Scientist: What surface does this nanobody cover on its target, a bacterial putative thioesterase domain-containing protein?

Colleague: A mostly helical patch mixing acidic and hydrophobic side chains. Every structure and binding effect here is predicted, and none is measured.

Scientist: The target sequence is: MHQIALERLVAYLREKVPMARHFDIRPGRVDDTGLILEAPLASNFNDKKTAFAGTLASLCTLSGWAMTSLVCEDAGYQTDIAVIKSDVRYARPCSEQMIQARCDWPSPEEIGRLIDLLERQSRGVISLNAKVLSRDKTAVTYTGDYSAKIL

The starting nanobody is: QVQLQESGGGLVQAGGSLRLSCAASERISPNAAQGWFRQAPGREREFLAQISRNGFFKYYAESVKDRTTISRDNAKNTVYLEMNNLNADDTGIYFCAASPRMVRLEANSYDYWGQGTQVTVSS

Predicted structure:
Amino acid sequence: MHQIALERLVAYLREKVPMARHFDIRPGRVDDTGLILEAPLASNFNDKKTAFAGTLASLCTLSGWAMTSLVCEDAGYQTDIAVIKSDVRYARPCSEQMIQARCDWPSPEEIGRLIDLLERQSRGVISLNAKVLSRDKTAVTYTGDYSAKIL
Amino acid sequence: QVQLQESGGGLVQAGGSLRLSCAASERISPNAAQGWFRQAPGREREFLAQISRNGFFKYYAESVKDRTTISRDNAKNTVYLEMNNLNADDTGIYFCAASPRMVRLEANSYDYWGQGTQVTVSS
């Protein structure tokens, strides 16, 4: 159910965003912890043969974009979504063969607040968290603020 | 006035399963979220689960998360609760509740309530 929605969103990204094809961004899993976007390390090496920081930041950013899209779609809105603030911390190199960025499910209160703003003002903001692990340790932490405006 | 009606309660064997339904008399709102609570004798209402409008977002109390599923069928204005591996501590009155949007996982955050349905778990 949610997995089909994630696959559709990734297909949209790969169609409309050339860099998504260059990073080879793929749908990961949707489960009880959140949603995952992934990209192969092999097409995303840095000069040390670990994950390129640009890919790490982009994968986290797009995972939050996908989550914001799901929140809006669940509420019955079509929206224009943009990231307006990002905070990325690179704690460790990522050497996973498949790089995975997990965006956490937002809280019910965060969802309710965004929906209220969309209903009252036709636009709102939500803050989302994502993480990349390498060898079961945190490689990247990410926080992003996303605007959504009703089309 | 919106009314919520629970069904599917009754006597269940320990180790068995429960499937409850909550039918709404009319559509509450486009963004309505629904939840399930229960109340054992002498205790406060306990949150069990909440589901968003289209079911993309589901939240569960940690105590029941591994054996509980919430789902909905919007064509029928109905929300379901399934719970497996029941024990005596699951005995109580089960209530469905609704809110115009996703809310805190607490009873006082919900606007509409059903009358409740008794579930009794026997050995």

Numbering sequentially along each chain, without an antibody scheme, how do they meet?

Colleague: The binder's CDR2 loop surrounds target Asp74, with Phe56 and Phe57 against neighbouring residues. CDR3 lies along the target helix from Pro108 to Asp116, and CDR1 reaches target Ile115 and Glu119. Each design edits the binder's parent sequence, the best up to that point, and is compared with it.

Scientist: How would you categorise p.Arg53Lys with p.Phe56Leu?

Colleague: Strongly affinity-reducing, by prediction, so the parent stays. In CDR2, Arg53 hydrogen-bonds to the target's Ala75 backbone, and Phe56 rests against His2, Leu70, Glu73 and Asp74. The variant has no reliable placement, so its contacts cannot explain the loss.

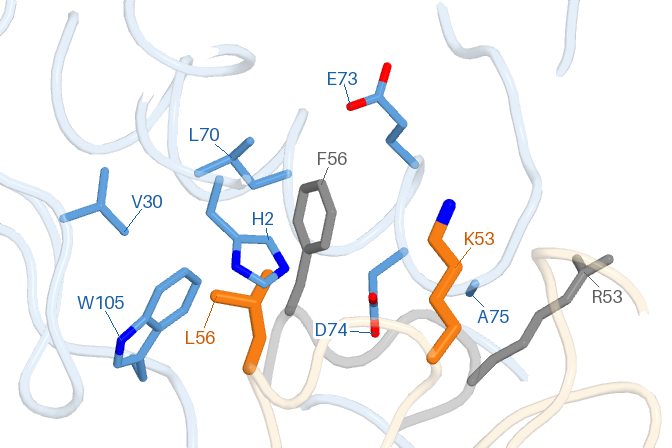
Edits p.Arg53Lys and p.Phe56Leu near target His2, Leu70, Asp74 and Ala75, with old side chains gray, new ones orange and target residues blue. The close-ups each come from a single predicted structure, whose polar contacts are dashed; a bond that most other predictions lack is treated as absent in the text.

Scientist: Could p.Asn31His with p.Asn54Lys cost the binder some grip?

Colleague: No, the predicted grip tightens, and both enter the parent sequence. In CDR1, His31 keeps target Ile115 and trades a hydrogen bond to Glu119 for bonds to Tyr77 and the Ala75 backbone. Lys54 loses Asn54's side-chain bond to target Asp74 but keeps its backbone bond. The histidine ring against Tyr77 may help, though neither edit is isolated.

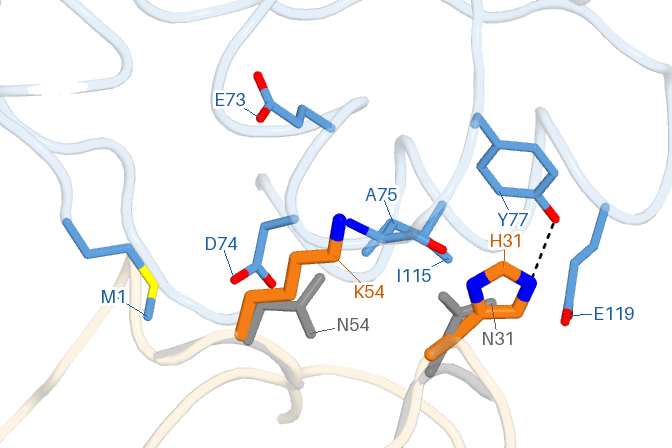
Edits p.Asn31His and p.Asn54Lys near target Asp74, Ala75, Tyr77 and Ile115.

Scientist: Which way does binding move with p.Pro30Ile, p.Arg53Gln and p.Leu105Glu?

Colleague: Sharply downward, as modelled, so none is kept. Position 30 only grazes the target either way. Gln53 loses Arg53's contact with target Ala75, and in CDR3, Glu105 loses Leu105's contact with target Pro108. A carboxylate plausibly suits that nonpolar ring poorly.

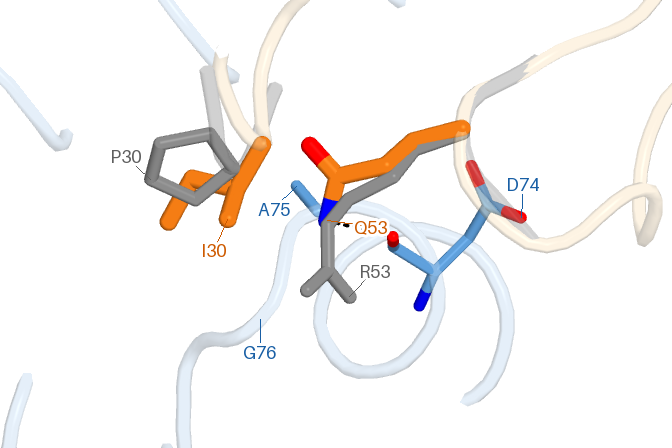
Edits p.Arg53Gln and p.Pro30Ile near target Asp74, Ala75 and Gly76.

Scientist: What category fits p.Lys54Tyr, p.Phe57Leu and p.Arg104Gly?

Colleague: Strongly affinity-reducing in the prediction, and all are dropped. In the parent, Lys54 meets target Asp74, Arg104 meets Glu109, and Phe57 sits among Met67, Leu70, Val71, Trp105 and Ile111. Leucine might underfill that hydrophobic site, but the variant's position is too uncertain to tell.

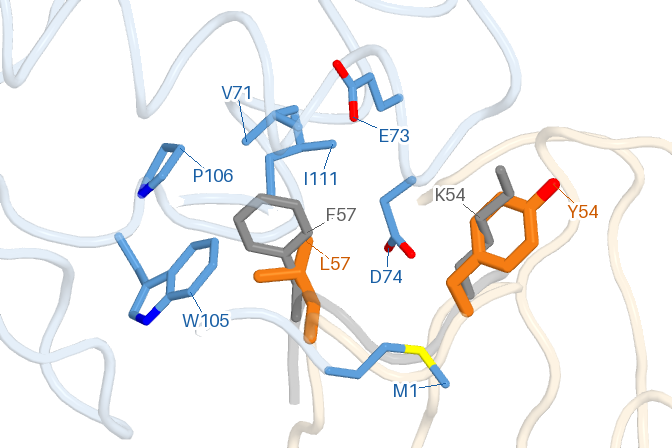
Edits p.Phe57Leu and p.Lys54Tyr near target Val71, Asp74, Trp105 and Ile111.

Scientist: Might p.Phe56Leu, p.Tyr59Ile and p.Leu105Val weaken the hold?

Colleague: Yes, the predicted hold loosens greatly, so the parent stands. Tyr59, in CDR2, hydrogen-bonds to the target's Pro106 backbone and flanks Pro108, as Leu105 does. All three replacements are smaller and might leave gaps, though no dependable complex emerges to show it.

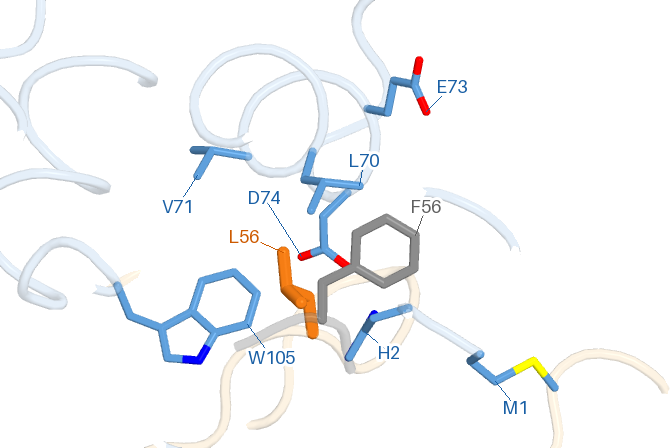
Edit p.Phe56Leu near target Met1, His2, Leu70 and Glu73.

Scientist: In which direction do p.Arg53Lys and p.Lys54Gly shift binding?

Colleague: Neither way appreciably, by prediction, and the parent is retained. Lys53 only brushes target Asp74, giving up Arg53's backbone bond there and its contact with Ala75. Gly54 bonds to Asp74 through its backbone, which suggests this position needs no side chain.

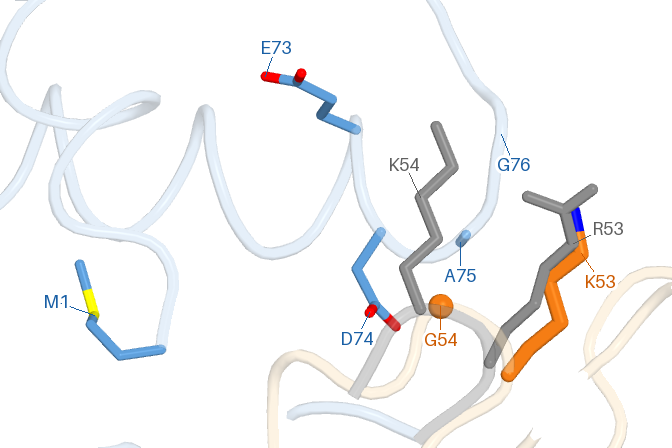
Edits p.Lys54Gly and p.Arg53Lys near target Glu73, Asp74 and Ala75.

Scientist: How do you class p.Pro30Val with p.Tyr59Lys?

Colleague: As heavily affinity-reducing in the model, so neither stays. The variant finds no trustworthy position. Since Pro30 scarcely reaches target Ala75, I suspect the loss of Tyr59's ring against target Pro108, though proline may also shape CDR1.

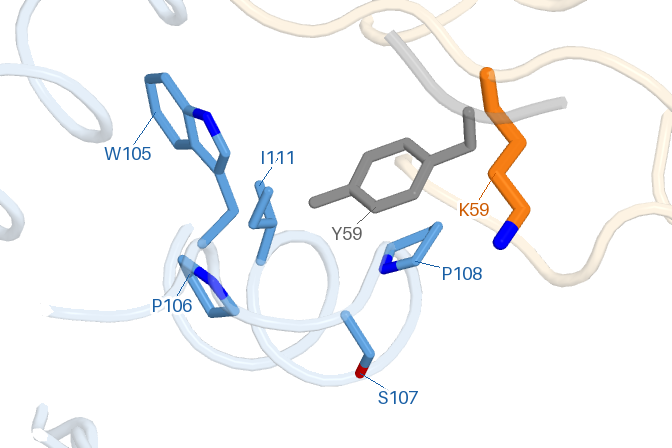
Edit p.Tyr59Lys near target Pro106 and Pro108.

Scientist: Could p.Phe56Leu with p.Met102Phe loosen the grip?

Colleague: Yes, the predicted grip slackens greatly, and the parent remains. Leu56 keeps its backbone bonds but loses target Met1 and Glu73. In CDR3, Met102 lies against target Pro108 and Ile111, whereas Phe102 meets Gly112 and Asp116. The rigid ring may fit poorly where flexible methionine settles.

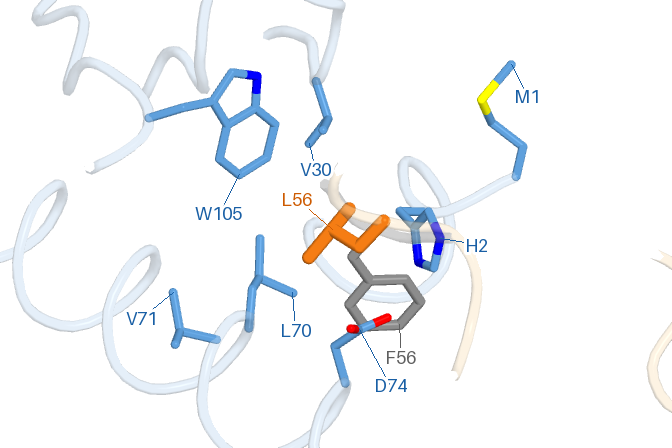
Edit p.Phe56Leu near target Met1, His2, Leu70 and Asp74.

Scientist: Where does binding go with p.Ser52Thr, p.Phe57Tyr and p.Tyr59Asn?

Colleague: Far downward, by prediction, so all are discarded. Ser52 hydrogen-bonds to target Asp74, and threonine could crowd that spot. Tyr57 could push a hydroxyl into hydrophobic surroundings, while Asn59 offers target Pro108 no ring. Without a credible placement, these remain inferences.

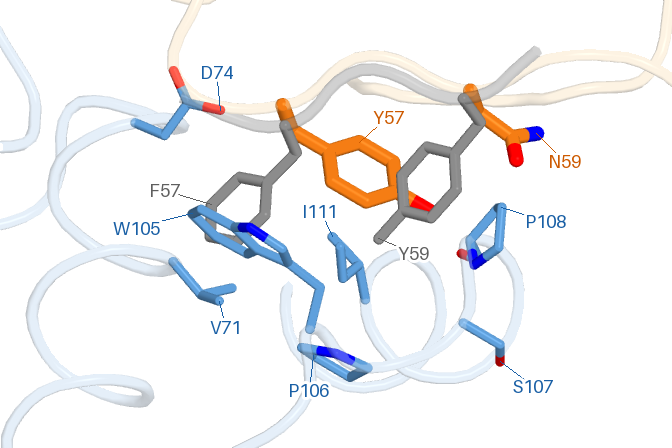
Edits p.Phe57Tyr and p.Tyr59Asn near target Val71, Trp105, Pro108 and Ile111.

Scientist: How would you categorise p.His31Phe with p.Phe56Leu?

Colleague: Strongly affinity-reducing, as computed, so the parent holds. Phe31 cannot make histidine's hydrogen bonds to target Ala75 and Tyr77, and keeps no lasting contact. Leu56 loses target Leu70 and Glu73, again covering less than the ring does.

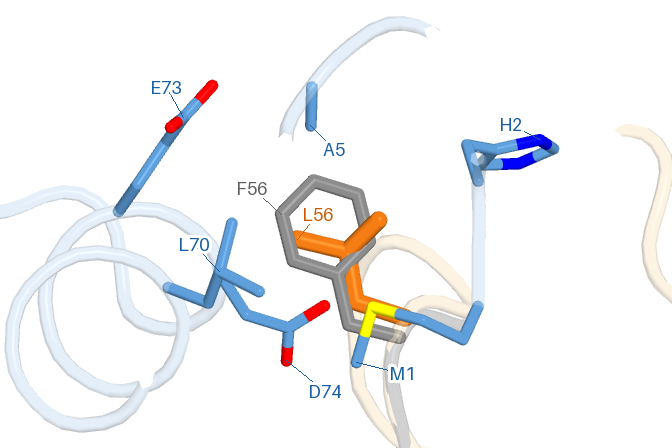
Edit p.Phe56Leu near target His2, Leu70, Glu73 and Asp74.

Scientist: Would p.His31Asn, p.Tyr59Lys and p.Met102Leu cost any grip?

Colleague: Yes, a great deal in the prediction, and none is adopted. They replace the binder's partners for target Tyr77, Pro108 and Ile111. Asn31 merely restores the starting residue, which casts suspicion on the others, but the complex is too uncertain to settle it.

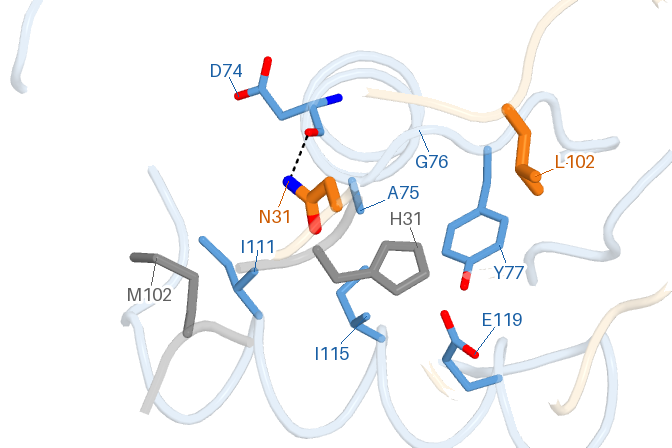
Edits p.His31Asn and p.Met102Leu near target Ala75, Tyr77, Ile111 and Ile115.

Scientist: Which direction for p.Ser52Ile with p.Tyr59Glu?

Colleague: Steeply downward in the model, leaving the parent unchanged. Isoleucine lacks Ser52's hydroxyl for target Asp74, and glutamate replaces the ring beside target Pro108 with an acid on an acidic surface. Both explanations are tentative, as the variant cannot be placed reliably.

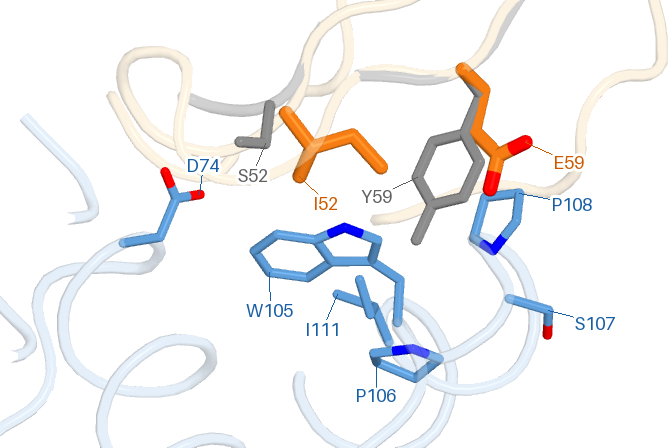
Edits p.Tyr59Glu and p.Ser52Ile, laid onto the earlier design's pose, near target Asp74, Pro106 and Pro108.

Scientist: What category do p.Ala32Gln, p.Arg53Lys and p.Leu105Phe fall into?

Colleague: Affinity-enhancing, by prediction, and all join the parent sequence. In CDR1, Ala32 has no lasting contact, whereas Gln32 reaches target Ile115 and hydrogen-bonds to the Ala75 backbone. His31 loses its own bonds to Ala75 and Tyr77. Lys53 and Phe105 preserve their predecessors' contacts, and Arg104 gains a salt bridge to target Glu109. Glutamine's reach may help, but the credit is shared.

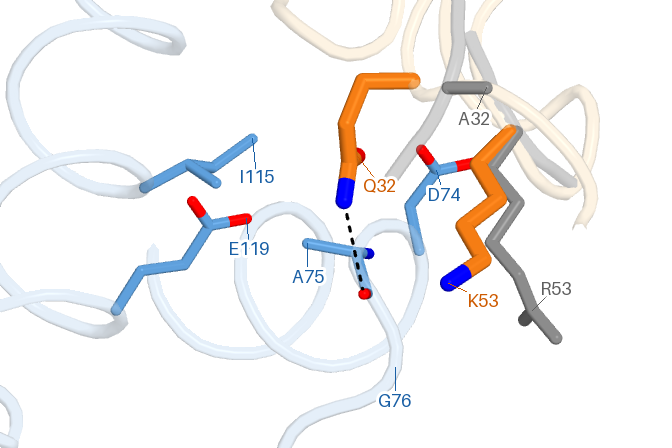
Edits p.Arg53Lys and p.Ala32Gln near target Asp74, Ala75 and Ile115.

Scientist: Could p.Gln34Met, p.Phe56Tyr and p.Val103Gly weaken the grip?

Colleague: No, the modelled grip tightens, and all are carried forward. Tyr56 keeps the ring's contacts, adds target Ala5 and hydrogen-bonds to Glu73. Position 34 stays off the target and 103 only skims it, so the hydroxyl is a plausible contributor. Elsewhere, Gln32 and Arg101 gain target Glu119, while Tyr59 loses its bond to Pro106.

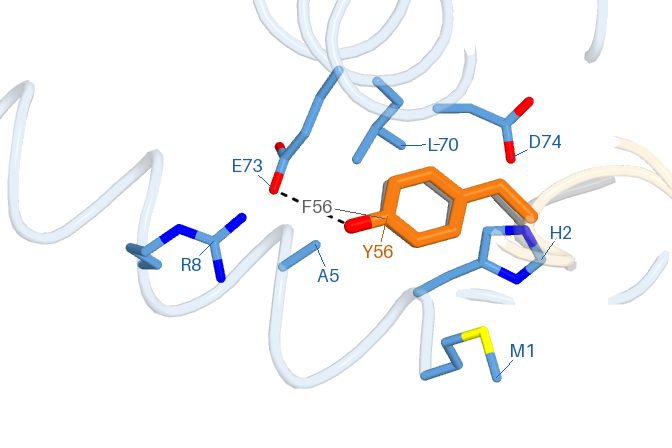
Edit p.Phe56Tyr near target His2, Ala5, Leu70 and Glu73.

Scientist: How does binding shift with p.Lys54Tyr and p.Met102Ser?

Colleague: Sharply downward, as predicted, so the parent stays. Lys54 now bonds to target Glu73 and Asp74, and Met102 covers Ile111 and Ile115. Tyrosine might crowd the CDR2 loop, and serine offers little hydrophobic surface, but no believable complex confirms either idea.

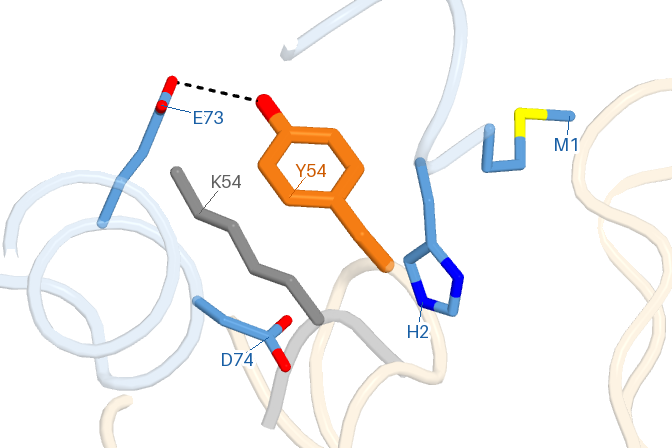
Edit p.Lys54Tyr near target His2, Glu73 and Asp74.

Scientist: How do you categorise p.Lys54Gly with p.Arg101His?

Colleague: Affinity-enhancing in the prediction, and both enter the parent sequence. Gly54 gives up target Glu73 but adds a backbone-to-backbone bond with Asp74. In CDR3, His101 replaces salt bridges to target Asp116 and Glu119 with a hydrogen bond to Asp116. Lys53 also loses contacts. Glycine may ease the loop's fit, but the contacts do not clearly explain the gain.

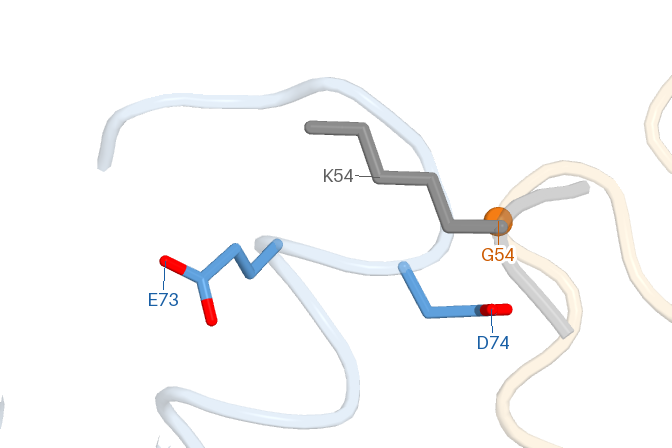
Edit p.Lys54Gly near target Glu73 and Asp74.

Scientist: Might p.Tyr59His, p.Gly103Asp and p.Arg104Thr cost some grip?

Colleague: Yes, the predicted grip loosens greatly, and none is kept. His59 loses target Pro108, Thr104 loses the salt bridge Arg104 now makes with target Asp116, and Asp103 sits close to that same acid. Repulsion probably replaces attraction there.

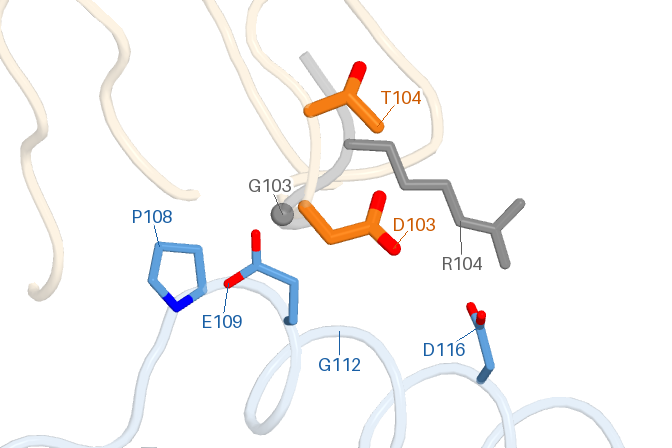
Edits p.Gly103Asp and p.Arg104Thr near target Pro108, Glu109 and Asp116.

Scientist: Which way does binding go with p.Phe57Ser and p.Met102Glu?

Colleague: Far downward, as computed, so the parent stands. Phe57 fits against target Val71, Trp105 and Ile111, and Met102 against Ile115. Polar replacements probably suit those nonpolar surfaces badly, though the variant's placement is unresolved.

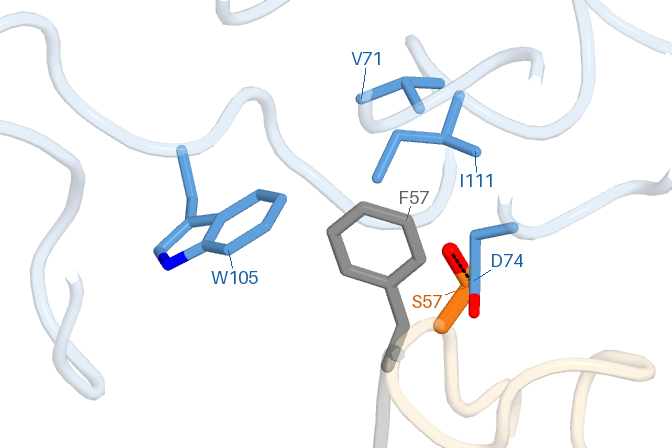
Edit p.Phe57Ser near target Val71, Asp74, Trp105 and Ile111.

Scientist: Which design is best overall?

Colleague: The one combining p.Asn31His, p.Ala32Gln, p.Gln34Met, p.Arg53Lys, p.Asn54Gly, p.Phe56Tyr, p.Arg101His, p.Val103Gly and p.Leu105Phe. Its interface is confidently modelled, and its predicted binding is far better than the start's.

Its sequence is: QVQLQESGGGLVQAGGSLRLSCAASERISPHQAMGWFRQAPGREREFLAQISKGGYFKYYAESVKDRTTISRDNAKNTVYLEMNNLNADDTGIYFCAASPHMGRFEANSYDYWGQGTQVTVSS

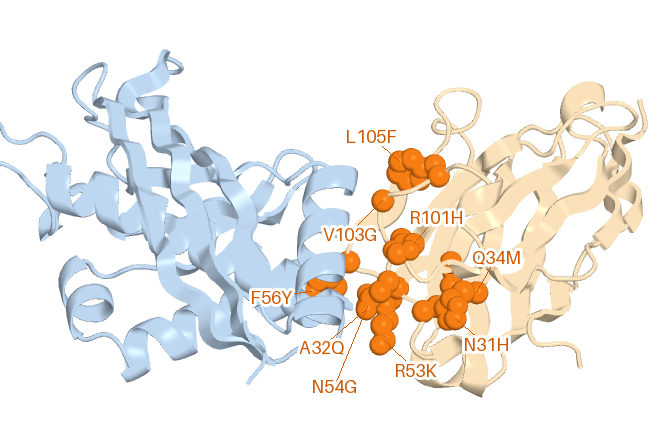
The final complex, with the target pale blue, the binder pale orange and side chains that differ from the start as orange spheres.

Scientist: So what does this target want from a binder?

Colleague: The predictions favor a CDR2 that holds target Asp74 through Ser52's small hydroxyl and the backbone of binder positions 54 to 56, where glycine suffices at 54. They favor aromatic rings: Tyr56 across target His2, Leu70 and Glu73, Phe57 against Val71, Trp105 and Ile111, and Tyr59 and Phe105 beside Pro108. Along the same helix, they favor flexible, hydrophobic Met102 at target Ile115, polar Gln32 bridging Ala75 and Glu119, and His101 and positively charged Arg104 facing Asp116.

They disfavor leucine at binder position 56, tyrosine at 54, acids in CDR3, and the replacements tried for Pro30, Ser52, Phe57, Tyr59, Met102 and Arg104. Since edits always come in groups, these preferences are inferred from recurring patterns.